# Designing a minibinder against a gamma-glutamylcyclotransferase

The target is a gamma-glutamylcyclotransferase from Thermodesulfobacteriota, possibly one domain of it, and the binder is a 67-residue minibinder. Every structure here is a computed model, and every verdict on binding rests on a predicted interface, not a measurement.

Target sequence: MSERSPPSDCVFVYGTLKRGGRYHRRIAPFARAWAEGWVPGRLVDLGAYPGWVPGRGRVWGEVVRIEPAAEALAVLDDLEDYHGPGDPANLYERVRVRVETGTGPVEAWAYRYLGPTAGRRVVPGGRWPVGRPGLG

Starting binder sequence: QKKKKKKEENMSLEELFELFLQEEYKFMNLSKHAKQYLEENRDYYYREFLKELEAKKSGQKAAKPKA

Predicted starting complex, target first:
């Protein structure tokens, strides 16, 4: 019946979109609930923002329940310059991931970085710093 | 481009704030719910606008809002 995007879904954010992150405001209108969690992989420092790539380790972030999911994902796809599955122009790809949270695993969308990593530093502890954690 | 900057110099902070929201969200595609959220949380978005305005004045390059 609901073969399209569900009215509510989850996204894992690990960089500037996290609560307290510089661009959190871009996802906030759609956010309904938040939980801390991690996905397997490596977090690469790209300067103004990070990239999640395959590798050993954990990338820490937040699972956010988004609603309406279709609208939220359209906004996020535009922000990430994501053109759909398999497009060679994508710098990030949107994938389904299982996020490990304190209350168990959660299925979510996330944006995995596809671009170059040569010469880039791995972020210590797999956790992107937030510049102004919102004091809350 | 010069005329646009001159026009913006004559705009109030409130007018510049509305322009900021239009540019960031491309308003034509937001649901009524998302628009209502922005209105209910204007203080937060205004503080974010002021941060970005200050960054522009210092010549800081615009970073892409990524993941």
């Amino acid at each position: 019946m609901s073969e399209r995007s569900p009215p509510s879904d989850c996204v894992f954010v690990y960089g500037t979109l996290k609560r307290g992150g510089r661009y959190h405001r871009r996802i906030a209108p759609f956010a309904r609930a938040w939980a801390e969690g991690w996905v397997p992989g490596r977090l690469v420092d790209l300067g103004a923002y990070p990239g999640w790539v395959p590798g050993r380790g954990r990338v820490w972030g937040e699972v956010v329940r988004i609603e309406p999911a279709a609208e939220a994902l359209a906004v996020l796809d535009d922000l990430e310059d994501y053109h759909g599955p398999g497009d060679p122009a994508n710098l990030y790809e949107r994938v389904r991931v299982r996020v490990e949270t304190g209350t168990g695993p959660v299925e979510a969308w996330a944006y995995r970085y596809l671009g170059p990593t040569a010469g880039r530093r791995v972020v210590p502890g797999g956790r992107w710093p937030v510049g102004r954690p919102g004091l809350g | 481009q010069k005329k646009k900057k001159k026009k913006e110099e004559n705009m109030s902070l409130e007018e510049l704030f509305e322009l900021f929201l239009q540019e960031e969200y491309k308003f034509m595609n937001l649901s009524k719910h998302a628009k209502q959220y922005l209105e209910e949380n204007r203080d937060y978005y205004y503080r974010e606008f002021l941060k970005e305005l200050e960054a522009k004045k210092s010549g800081q390059k615009a970073a892409k809002p990524k993941a």

## The site on the target

The site has three chemical regions. One is rich in arginine: R22, R25, R26 and R32, with A28, P29 and F30 among them. The second is a helix carrying E71, A74, V75, L79 and E80, which mixes acidic and nonpolar side chains. The third is lined with aromatic residues, Y14, Y49, Y92 and Y111, alongside P50.

The binder meets this surface with helices 2, 3 and 4, the loop between helices 2 and 3, and a C-terminal tail. Each mutant below is compared with the reference, meaning the best design so far.

## Helix 2 beside R25 and E71

The first mutant carries F27V. In the starting design, F27 on helix 2 has no steady contact with the target. With valine there, the modelled interface improves, and this mutant becomes the reference. V27 makes only light contact with the target's E71, A74 and V75. Elsewhere, the binder's N41 and Y44 now pack on L135 and Y44 also reaches G134, while F20 loses its packing on R25 and Y44 its hydrogen bond to the R25 backbone. These modest shifts do not clearly explain the gain.

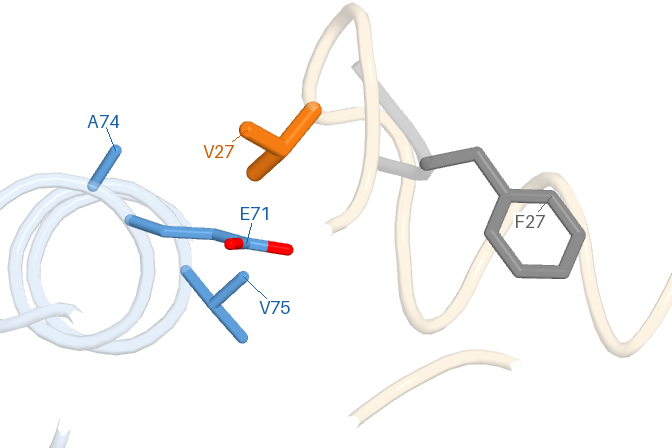
Close-up of F27V near target residues E71, A74 and V75 (blue), with the old side chain in gray, the new one in orange, and the old binder laid onto the new pose. Each close-up shows one of several predicted models, with close polar atoms joined by dashes; a bond that most other predictions lack is treated as absent in the text.

The next substitution is F20Y, also on helix 2, where F20 touches the target's R25 only lightly. It is predicted to be neutral, so the reference stays. Y20 packs on R25 and hydrogen-bonds to it, and the binder's A34 gains packing on P29. Against that, E24 loses its packing on R26, and Y25 loses F30 and V75. The gains and losses plausibly cancel.

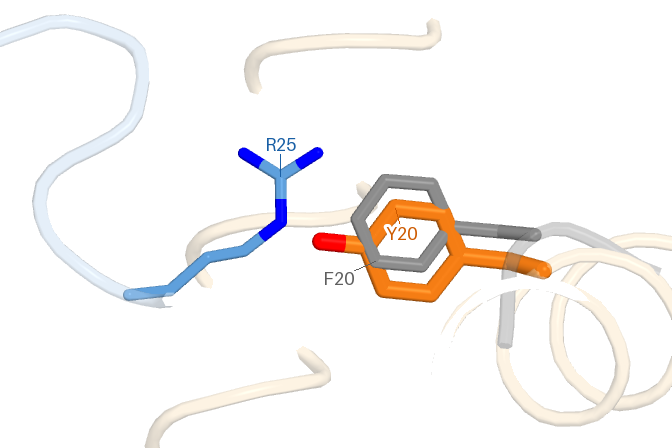
Close-up of F20Y near target residue R25, with the old binder laid onto the new pose.

## The helix 2–3 loop and the C-terminal tail

This mutant combines L30V + A63P + K66R. L30, in the loop before helix 3, packs on the target's F30 and E71. In the tail, the backbone of A63 hydrogen-bonds to Y23, while K66 packs on Y49 and Y92, bonds to T16 through its backbone, and bonds through its side chain to the backbones of L79 and E80. The triple mutant is expected to be a stronger binder and becomes the reference. V30 now packs on A74 and V75. P63 keeps the bond to Y23 and adds packing on R22, Y23 and A48. R66 keeps the T16 bond and packs on Y49, L91 and Y92, but gives up its bonds to L79 and E80. The added nonpolar packing by V30 and P63 may help, though the three effects cannot be separated.

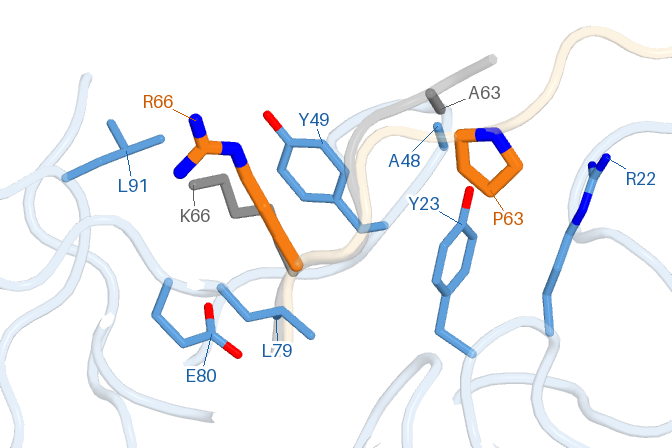
Close-up of K66R and A63P near target residues R22, Y23, A48, Y49, L79, E80 and L91.

A62P tests the neighbouring tail position, where A62 only grazes the target's R22 and Y23. The predicted effect is neutral, and the reference is unchanged. P62 grazes the same two residues, so the contacts offer little reason for a difference.

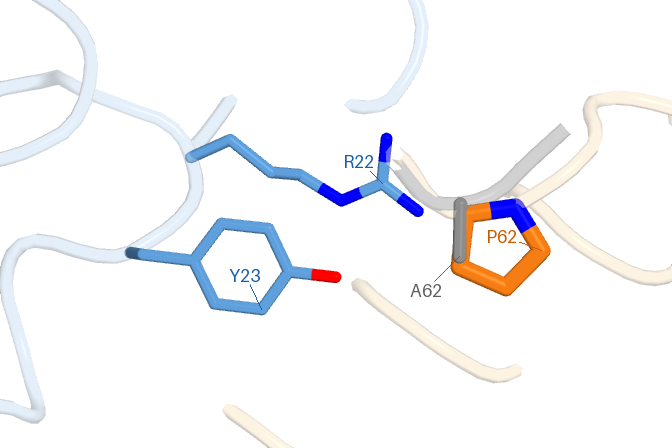
Close-up of A62P near target residues R22 and Y23.

Next comes K32N + Y45F + P63E. K32, on helix 3, lightly touches the target's E71; Y45, on helix 4, packs on R25; P63 has the tail contacts just described. Again the prediction is about level with the reference, which is kept. N32 still touches E71 lightly and F45 still packs on R25. E63 keeps its backbone bond to Y23 and its packing on A48, but no longer packs on R22 or Y23. K64 gains a side-chain bond to the D78 backbone and packing on L79, while H33 loses P29. Small gains may offset small losses here.

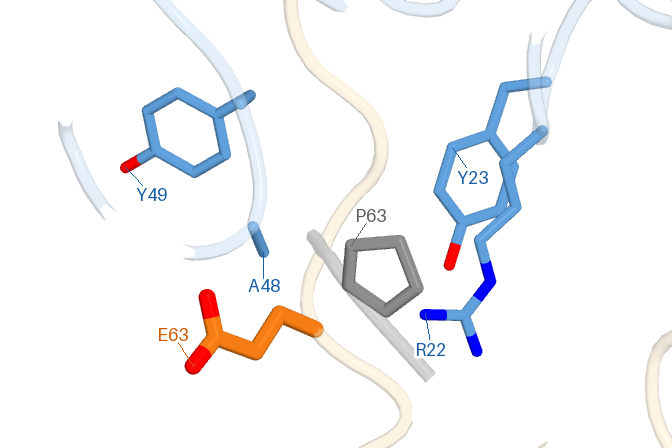
Close-up of P63E near target residues R22, Y23, A48 and Y49.

## Helix 3 and its neighbours

The following mutant carries E23Y + H33N + E48N. E23 has no steady contact. H33, on helix 3, packs on the target's P29, F30 and P68, its side chain bonds to R32 and to the P29 backbone, and its own backbone bonds to E71. E48, on helix 4, packs on R25 and forms a salt bridge with it. The modelled interface deteriorates severely, and the reference stays. The model gives no dependable placement, so new contacts cannot be read. Asparagine at 48 has no charge to pair with R25, which may contribute, but the three substitutions are not separated.

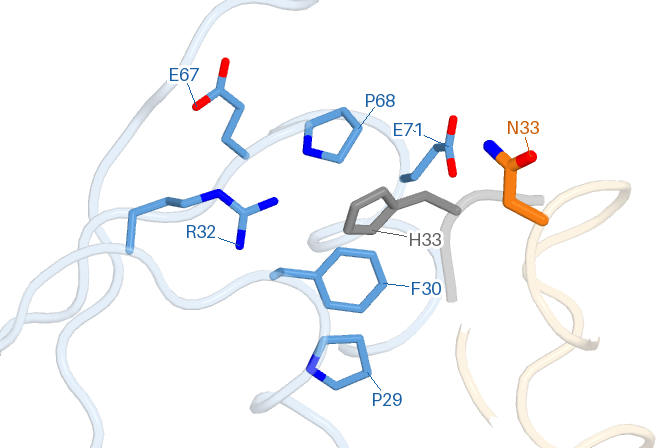
Close-up of H33N near target residues P29, F30, R32, E67, P68 and E71, with the mutant laid onto the earlier design's pose.

M28F + S31D + Q60N comes next. M28, on helix 2, packs on the target's R26, P29 and V75. S31, in the loop, packs on F30 and E71 and hydrogen-bonds to E71. Q60, in the tail, lightly touches R22. The mutant is expected to be a far weaker binder, so the reference holds. Once more the pose is too uncertain to interpret. An aspartate at 31 would place a negative charge near the target's acidic E71, a possible source of repulsion.

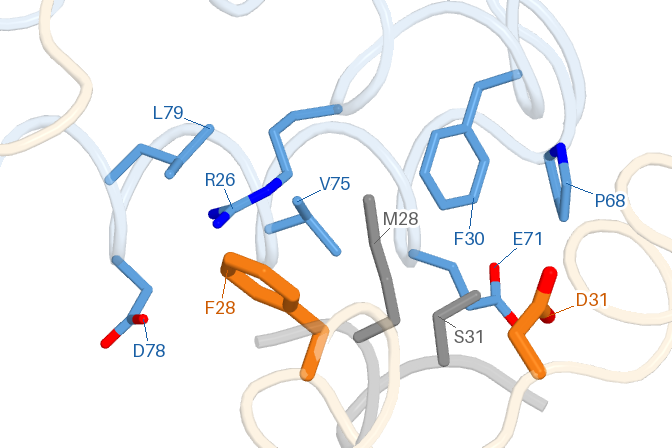
Close-up of M28F and S31D near target residues R26, F30, P68, E71, V75, D78 and L79.

A34Y is a single substitution on helix 3, where A34 packs on the target's P29 and F30. It is predicted to be deleterious, and the reference remains. Y34 keeps both contacts and adds R26, and Y45 gains a side-chain bond to the R25 backbone, while S31 loses its packing on F30. More contact does not mean a better prediction here; the bulk of tyrosine may be hard to accommodate.

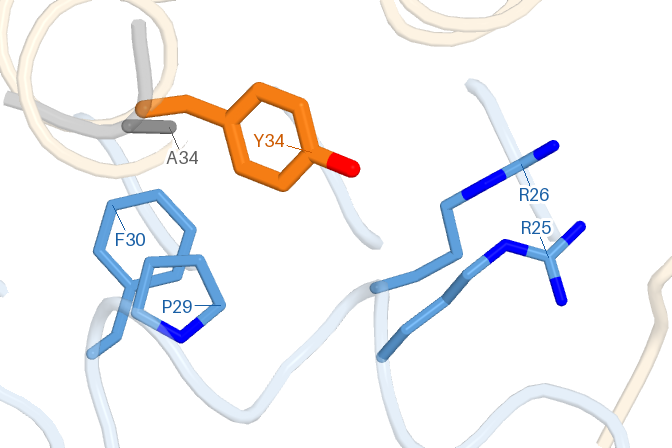
Close-up of A34Y near target residues R25, R26, P29 and F30.

## The tail among the target's aromatic residues

Now consider K32E + A55R + R66V. K32 lightly touches the target's E71, and A55, on helix 4, lightly touches R22. R66 packs on Y49, L91 and Y92, with a backbone bond to T16. The modelled interface improves, and this mutant becomes the reference. V66 packs on Y14, Y49, P50 and Y92, and its backbone bonds to T16 and L17. E32 gains a backbone bond to E71. R55 packs on R22 despite their like charges. Elsewhere, E24 gains packing on R26, V27 on L79 and A67 on Y111, but E48 loses its salt bridge with R25, and A67 loses its packing on Y14 and its bond to T16. Nonpolar valine plausibly suits the aromatic surroundings, although the credit is shared among three substitutions.

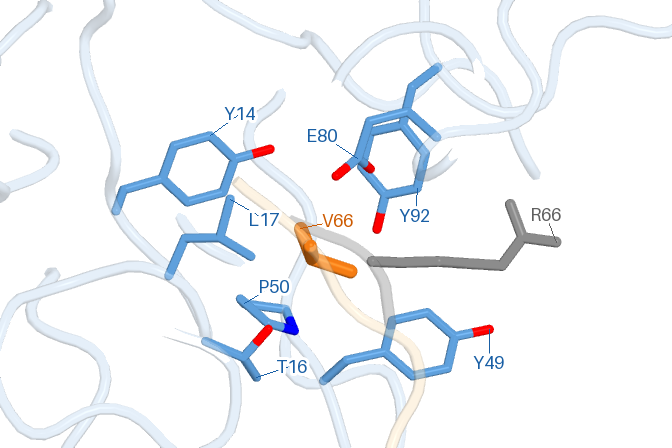
Close-up of R66V near target residues Y14, T16, L17, Y49, P50, E80 and Y92.

A34L + L38I + V66R revisits two of these positions. A34 packs on the target's P29 and F30, L38 has no steady contact, and V66 sits among the aromatic residues as described. The mutant is predicted to be strongly deleterious, and the reference is kept. L34 packs on P29 alone, and I38 still touches nothing steadily. R66 gains a salt bridge with D81 and a side-chain bond to the E80 backbone, but loses Y14, P50 and the L17 bond. V30 also loses A74 and V75, and V27 loses L79. The new polar contacts apparently do not compensate for the lost nonpolar packing.

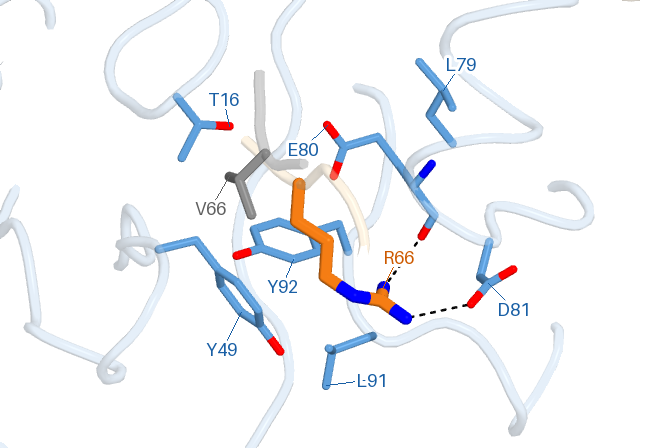
Close-up of V66R near target residues T16, Y49, L79, E80, D81, L91 and Y92.

In E23Q + Y37A + K61R, the old residues do different jobs: E23 lightly touches the target's R26, Y37 packs on P29 from helix 3, and K61 bonds to R22 through its backbone. This mutant, too, is expected to be much weaker than the reference, which stands. Q23 makes no steady contact, A37 still packs on P29, and R61 only grazes R22, without the bond. V66 loses Y14 and P50, and K64 loses Y49. Alanine offers less surface than tyrosine, which may matter at 37, but the combination hides each share.

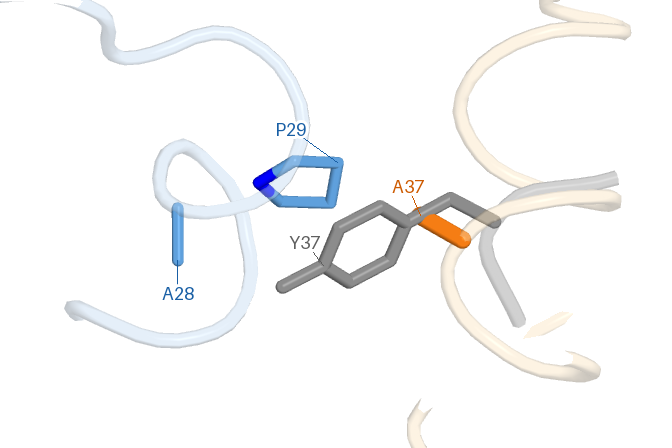
Close-up of Y37A near target residues A28 and P29.

Y37H + Y45F + K64P follows. Y37 packs on the target's P29, Y45 lightly touches R25 and P29, and K64, in the tail, packs on Y49 and Y92 and forms a salt bridge with D81. The modelled interface deteriorates sharply, leaving the reference in place. H37 still packs on P29, and F45 packs on R25. P64 keeps only Y49. V30 loses A74, and H33 loses both its packing and its bond at P29. Proline has no charge to offer D81, a likely part of the cost.

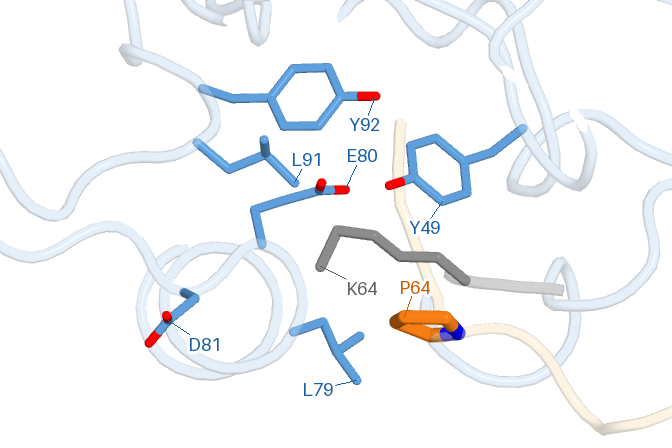
Close-up of K64P near target residues Y49, L79, E80, D81, L91 and Y92.

## The loop and helix 3 around F30 and E71

S31Q stands alone, so its effect can be assigned. S31 packs on the target's F30 and E71 and hydrogen-bonds to E71. The substitution is predicted to be strongly deleterious, and the reference is unchanged. Q31 packs on E71 only. V30 next door loses A74 and V75, and Y44 loses A28, outweighing new contacts from Y37 to A28 and from Y45 to the R25 backbone. The larger glutamine probably fits less well than the small serine.

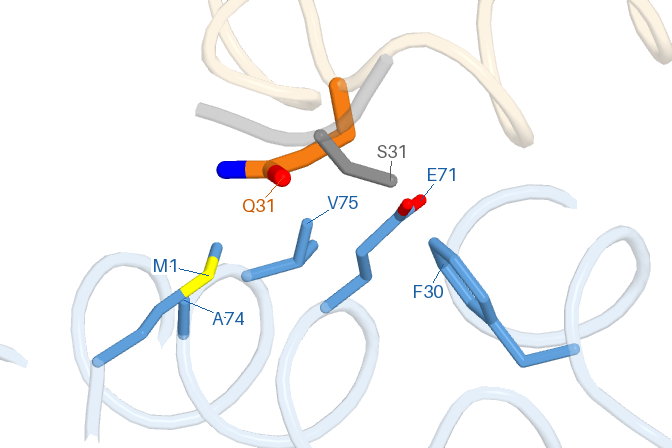
Close-up of S31Q near target residues M1, F30, E71, A74 and V75.

H33R + A34L + E52Q changes two helix 3 residues and one on helix 4. H33 has its contacts with the target's P29, F30, R32, P68 and E71; A34 packs on P29 and F30; E52 packs on R22 and forms salt bridges with R22 and R25. The prediction falls far below the reference, which is retained. No trustworthy pose emerges, so the new contacts stay unknown. Glutamine at 52 lacks the charge that pairs with the two arginines, one plausible cause among three substitutions.

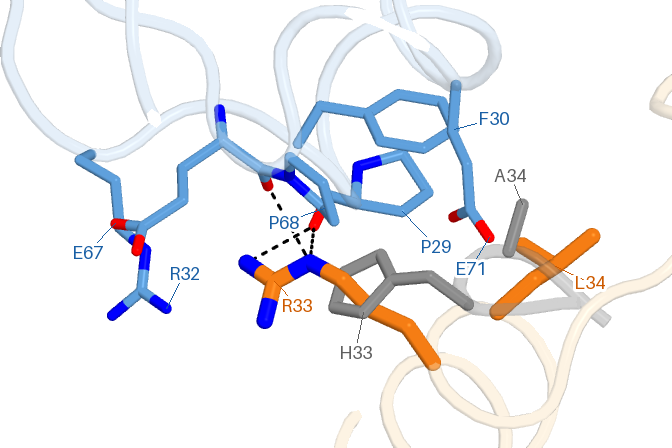
Close-up of H33R and A34L near target residues P29, F30, R32, E67, P68 and E71.

## The middle and edge of helix 2

M28Q is another single substitution. M28 packs on the target's R26, P29 and V75. The mutant is expected to be a far weaker binder, and the reference stays. Q28 has no steady contact, and the whole pose shifts. E24 gains a backbone bond to R26, and Y25 packs on R26 and bonds to the R25 backbone, but E24 loses its packing on R25, and V27 loses R26 and L79. Polar glutamine is probably a poor replacement for methionine's nonpolar packing.

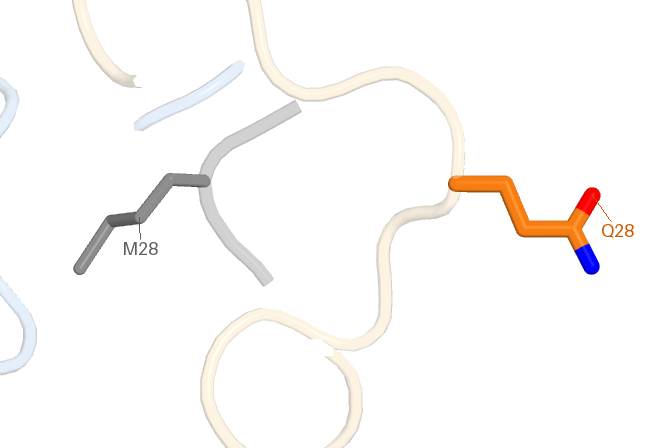
Close-up of M28Q, with the old binder laid onto the new pose and no target residue close enough to be drawn.

E24A + Q60E + P65D spans helix 2 and the tail. E24 packs on the target's R25 and R26 and forms salt bridges with both. Q60 lightly touches R22, G134 and L135, and P65 packs on Y23 and L79. The modelled interface becomes much worse, and the reference is kept. Its pose cannot be relied on. Alanine removes the negative charge facing two arginines, which may account for part of the loss.

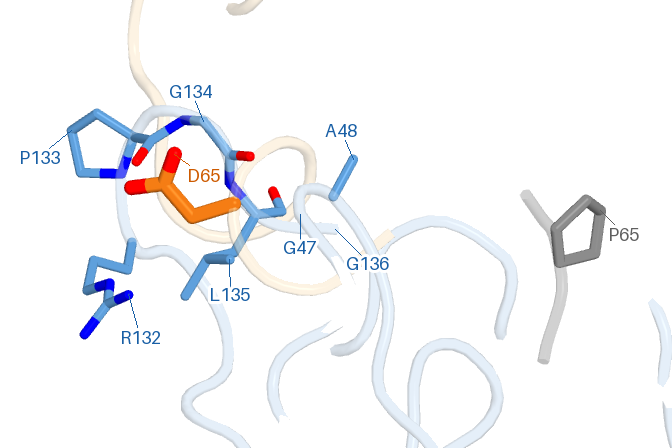
Close-up of P65D near target residues G47, A48, R132, P133, G134, L135 and G136, with the mutant laid onto the earlier design's pose.

## Helix 3 beside P29 and F30

H33A + A34L + Q60E returns to helix 3. H33 and A34 share the target's P29 and F30, H33 also engages R32, P68 and E71, and Q60 touches R22, G134 and L135 lightly. The combination is predicted to be strongly deleterious, with no change of reference. The pose shifts: A33 and E60 make no steady contact, and L34 packs only on P29. V30 loses A74 and V75, and S31 loses F30, while Y37 gains A28 and both Y44 and Y45 bond to the R25 backbone. Alanine cannot supply the side-chain hydrogen bonds of histidine, a probable contributor.

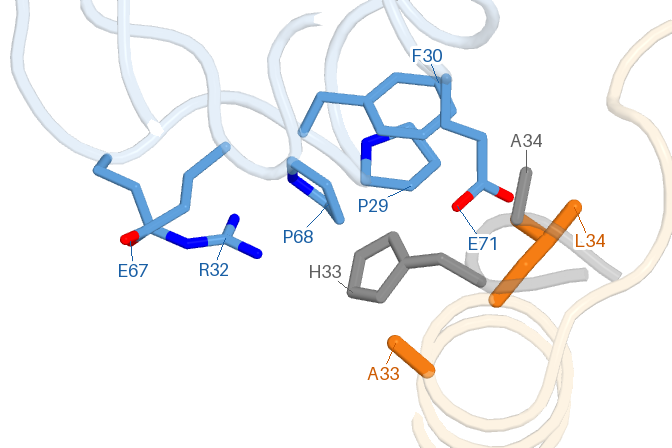
Close-up of H33A and A34L near target residues P29, F30, R32, E67, P68 and E71.

In H33V + R55A + Q60E, H33 again starts with its full set of contacts, R55 packs on the target's R22 beside a like charge, and Q60 makes its light contacts. The mutant is expected to be a weaker binder, so the reference survives. V33 keeps F30, P68 and the backbone bond to E71, but loses P29 and R32. A55 only grazes R22, while E60 forms a salt bridge with it. E48 regains its salt bridge with R25, yet E24 loses R26 and K64 loses its salt bridge with D81. Valine, like alanine, cannot replace histidine's polar contacts, though again three changes are mixed.

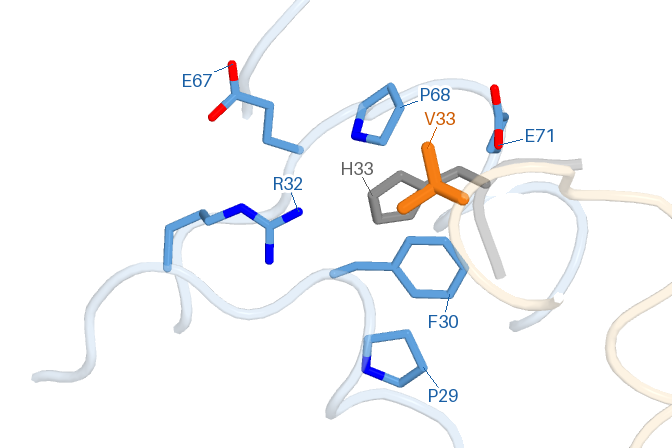
Close-up of H33V near target residues P29, F30, R32, E67, P68 and E71.

A34I + Y37E + Q60E also acts on helix 3 and the tail. A34 packs on the target's P29 and F30, Y37 packs on P29, and Q60 has only light contacts. The modelled interface deteriorates greatly, and the reference stands. Without a confident placement, there are no new contacts to interpret. A charged glutamate is a doubtful substitute for tyrosine's packing on P29, but the substitutions are not isolated.

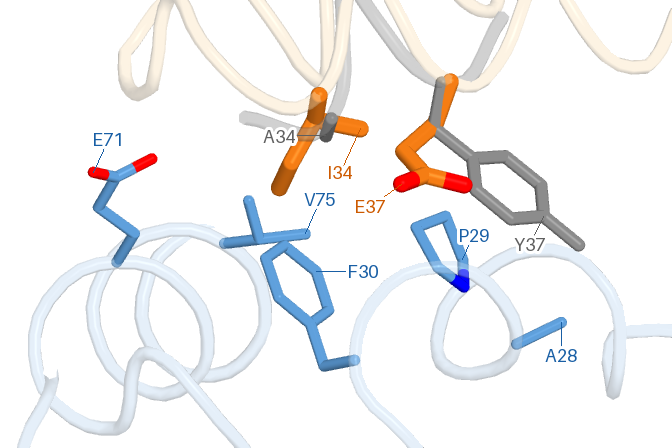
Close-up of A34I and Y37E near target residues A28, P29, F30, E71 and V75, with the mutant laid onto the earlier design's pose.

## The complete interface

The best design overall is the K32E + A55R + R66V mutant, which also carries F27V, L30V and A63P from earlier rounds. It is predicted to be a far stronger binder than the starting design.

Final binder sequence: QKKKKKKEENMSLEELFELFLQEEYKVMNVSEHAKQYLEENRDYYYREFLKELERKKSGQKAPKPVA

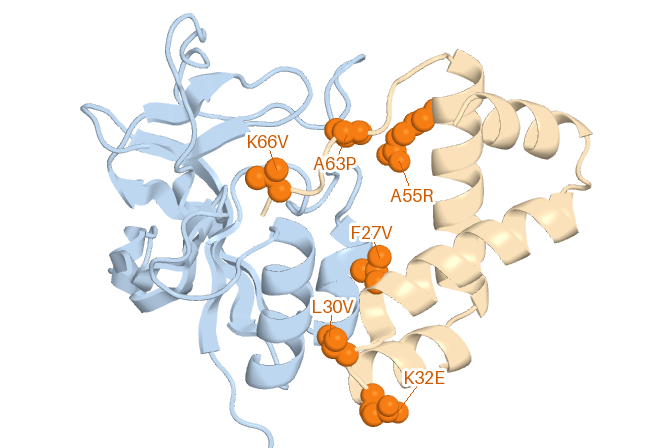
The whole final complex, with the target in pale blue, the binder in pale orange, and the side chains that differ from the start shown as orange spheres.

## What this target wants from a binder

The predictions favor acidic side chains facing the target's arginines. E24 and E52 form salt bridges there, and E48 packs on R25; every mutant that removes one of them fares far worse, though always alongside other substitutions.

On helix 2, position 28 favors nonpolar methionine: glutamine alone is strongly unfavorable, and phenylalanine fails in a combination. Small serine is favored at 31, where glutamine alone is costly and aspartate fails in company. Valine at 27 is favored on its own evidence, while valine at 30 arrives with other changes.

On helix 3, position 34 favors small alanine. Tyrosine alone is unfavorable, and leucine and isoleucine appear only in losing combinations. Histidine at 33 combines packing with hydrogen bonds, and asparagine, arginine, alanine and valine all accompany losses. Tyrosine at 37 likewise looks worth keeping, with less certainty about its own share.

In the tail, the predictions favor nonpolar valine at 66 among the target's aromatic residues, and lysine at 64 near D81. Proline at 63 appears in an improved combination, but glutamate there is tolerated in another, so its role is less clear. Positions 20 and 62 tolerate the changes tried.

The main things to avoid are bulk at 34, lost polarity at 33, a polar side chain at 28, and the removal of negative charge opposite the arginines. New contacts alone are a poor guide: several mutants gain them and are still predicted to bind less well.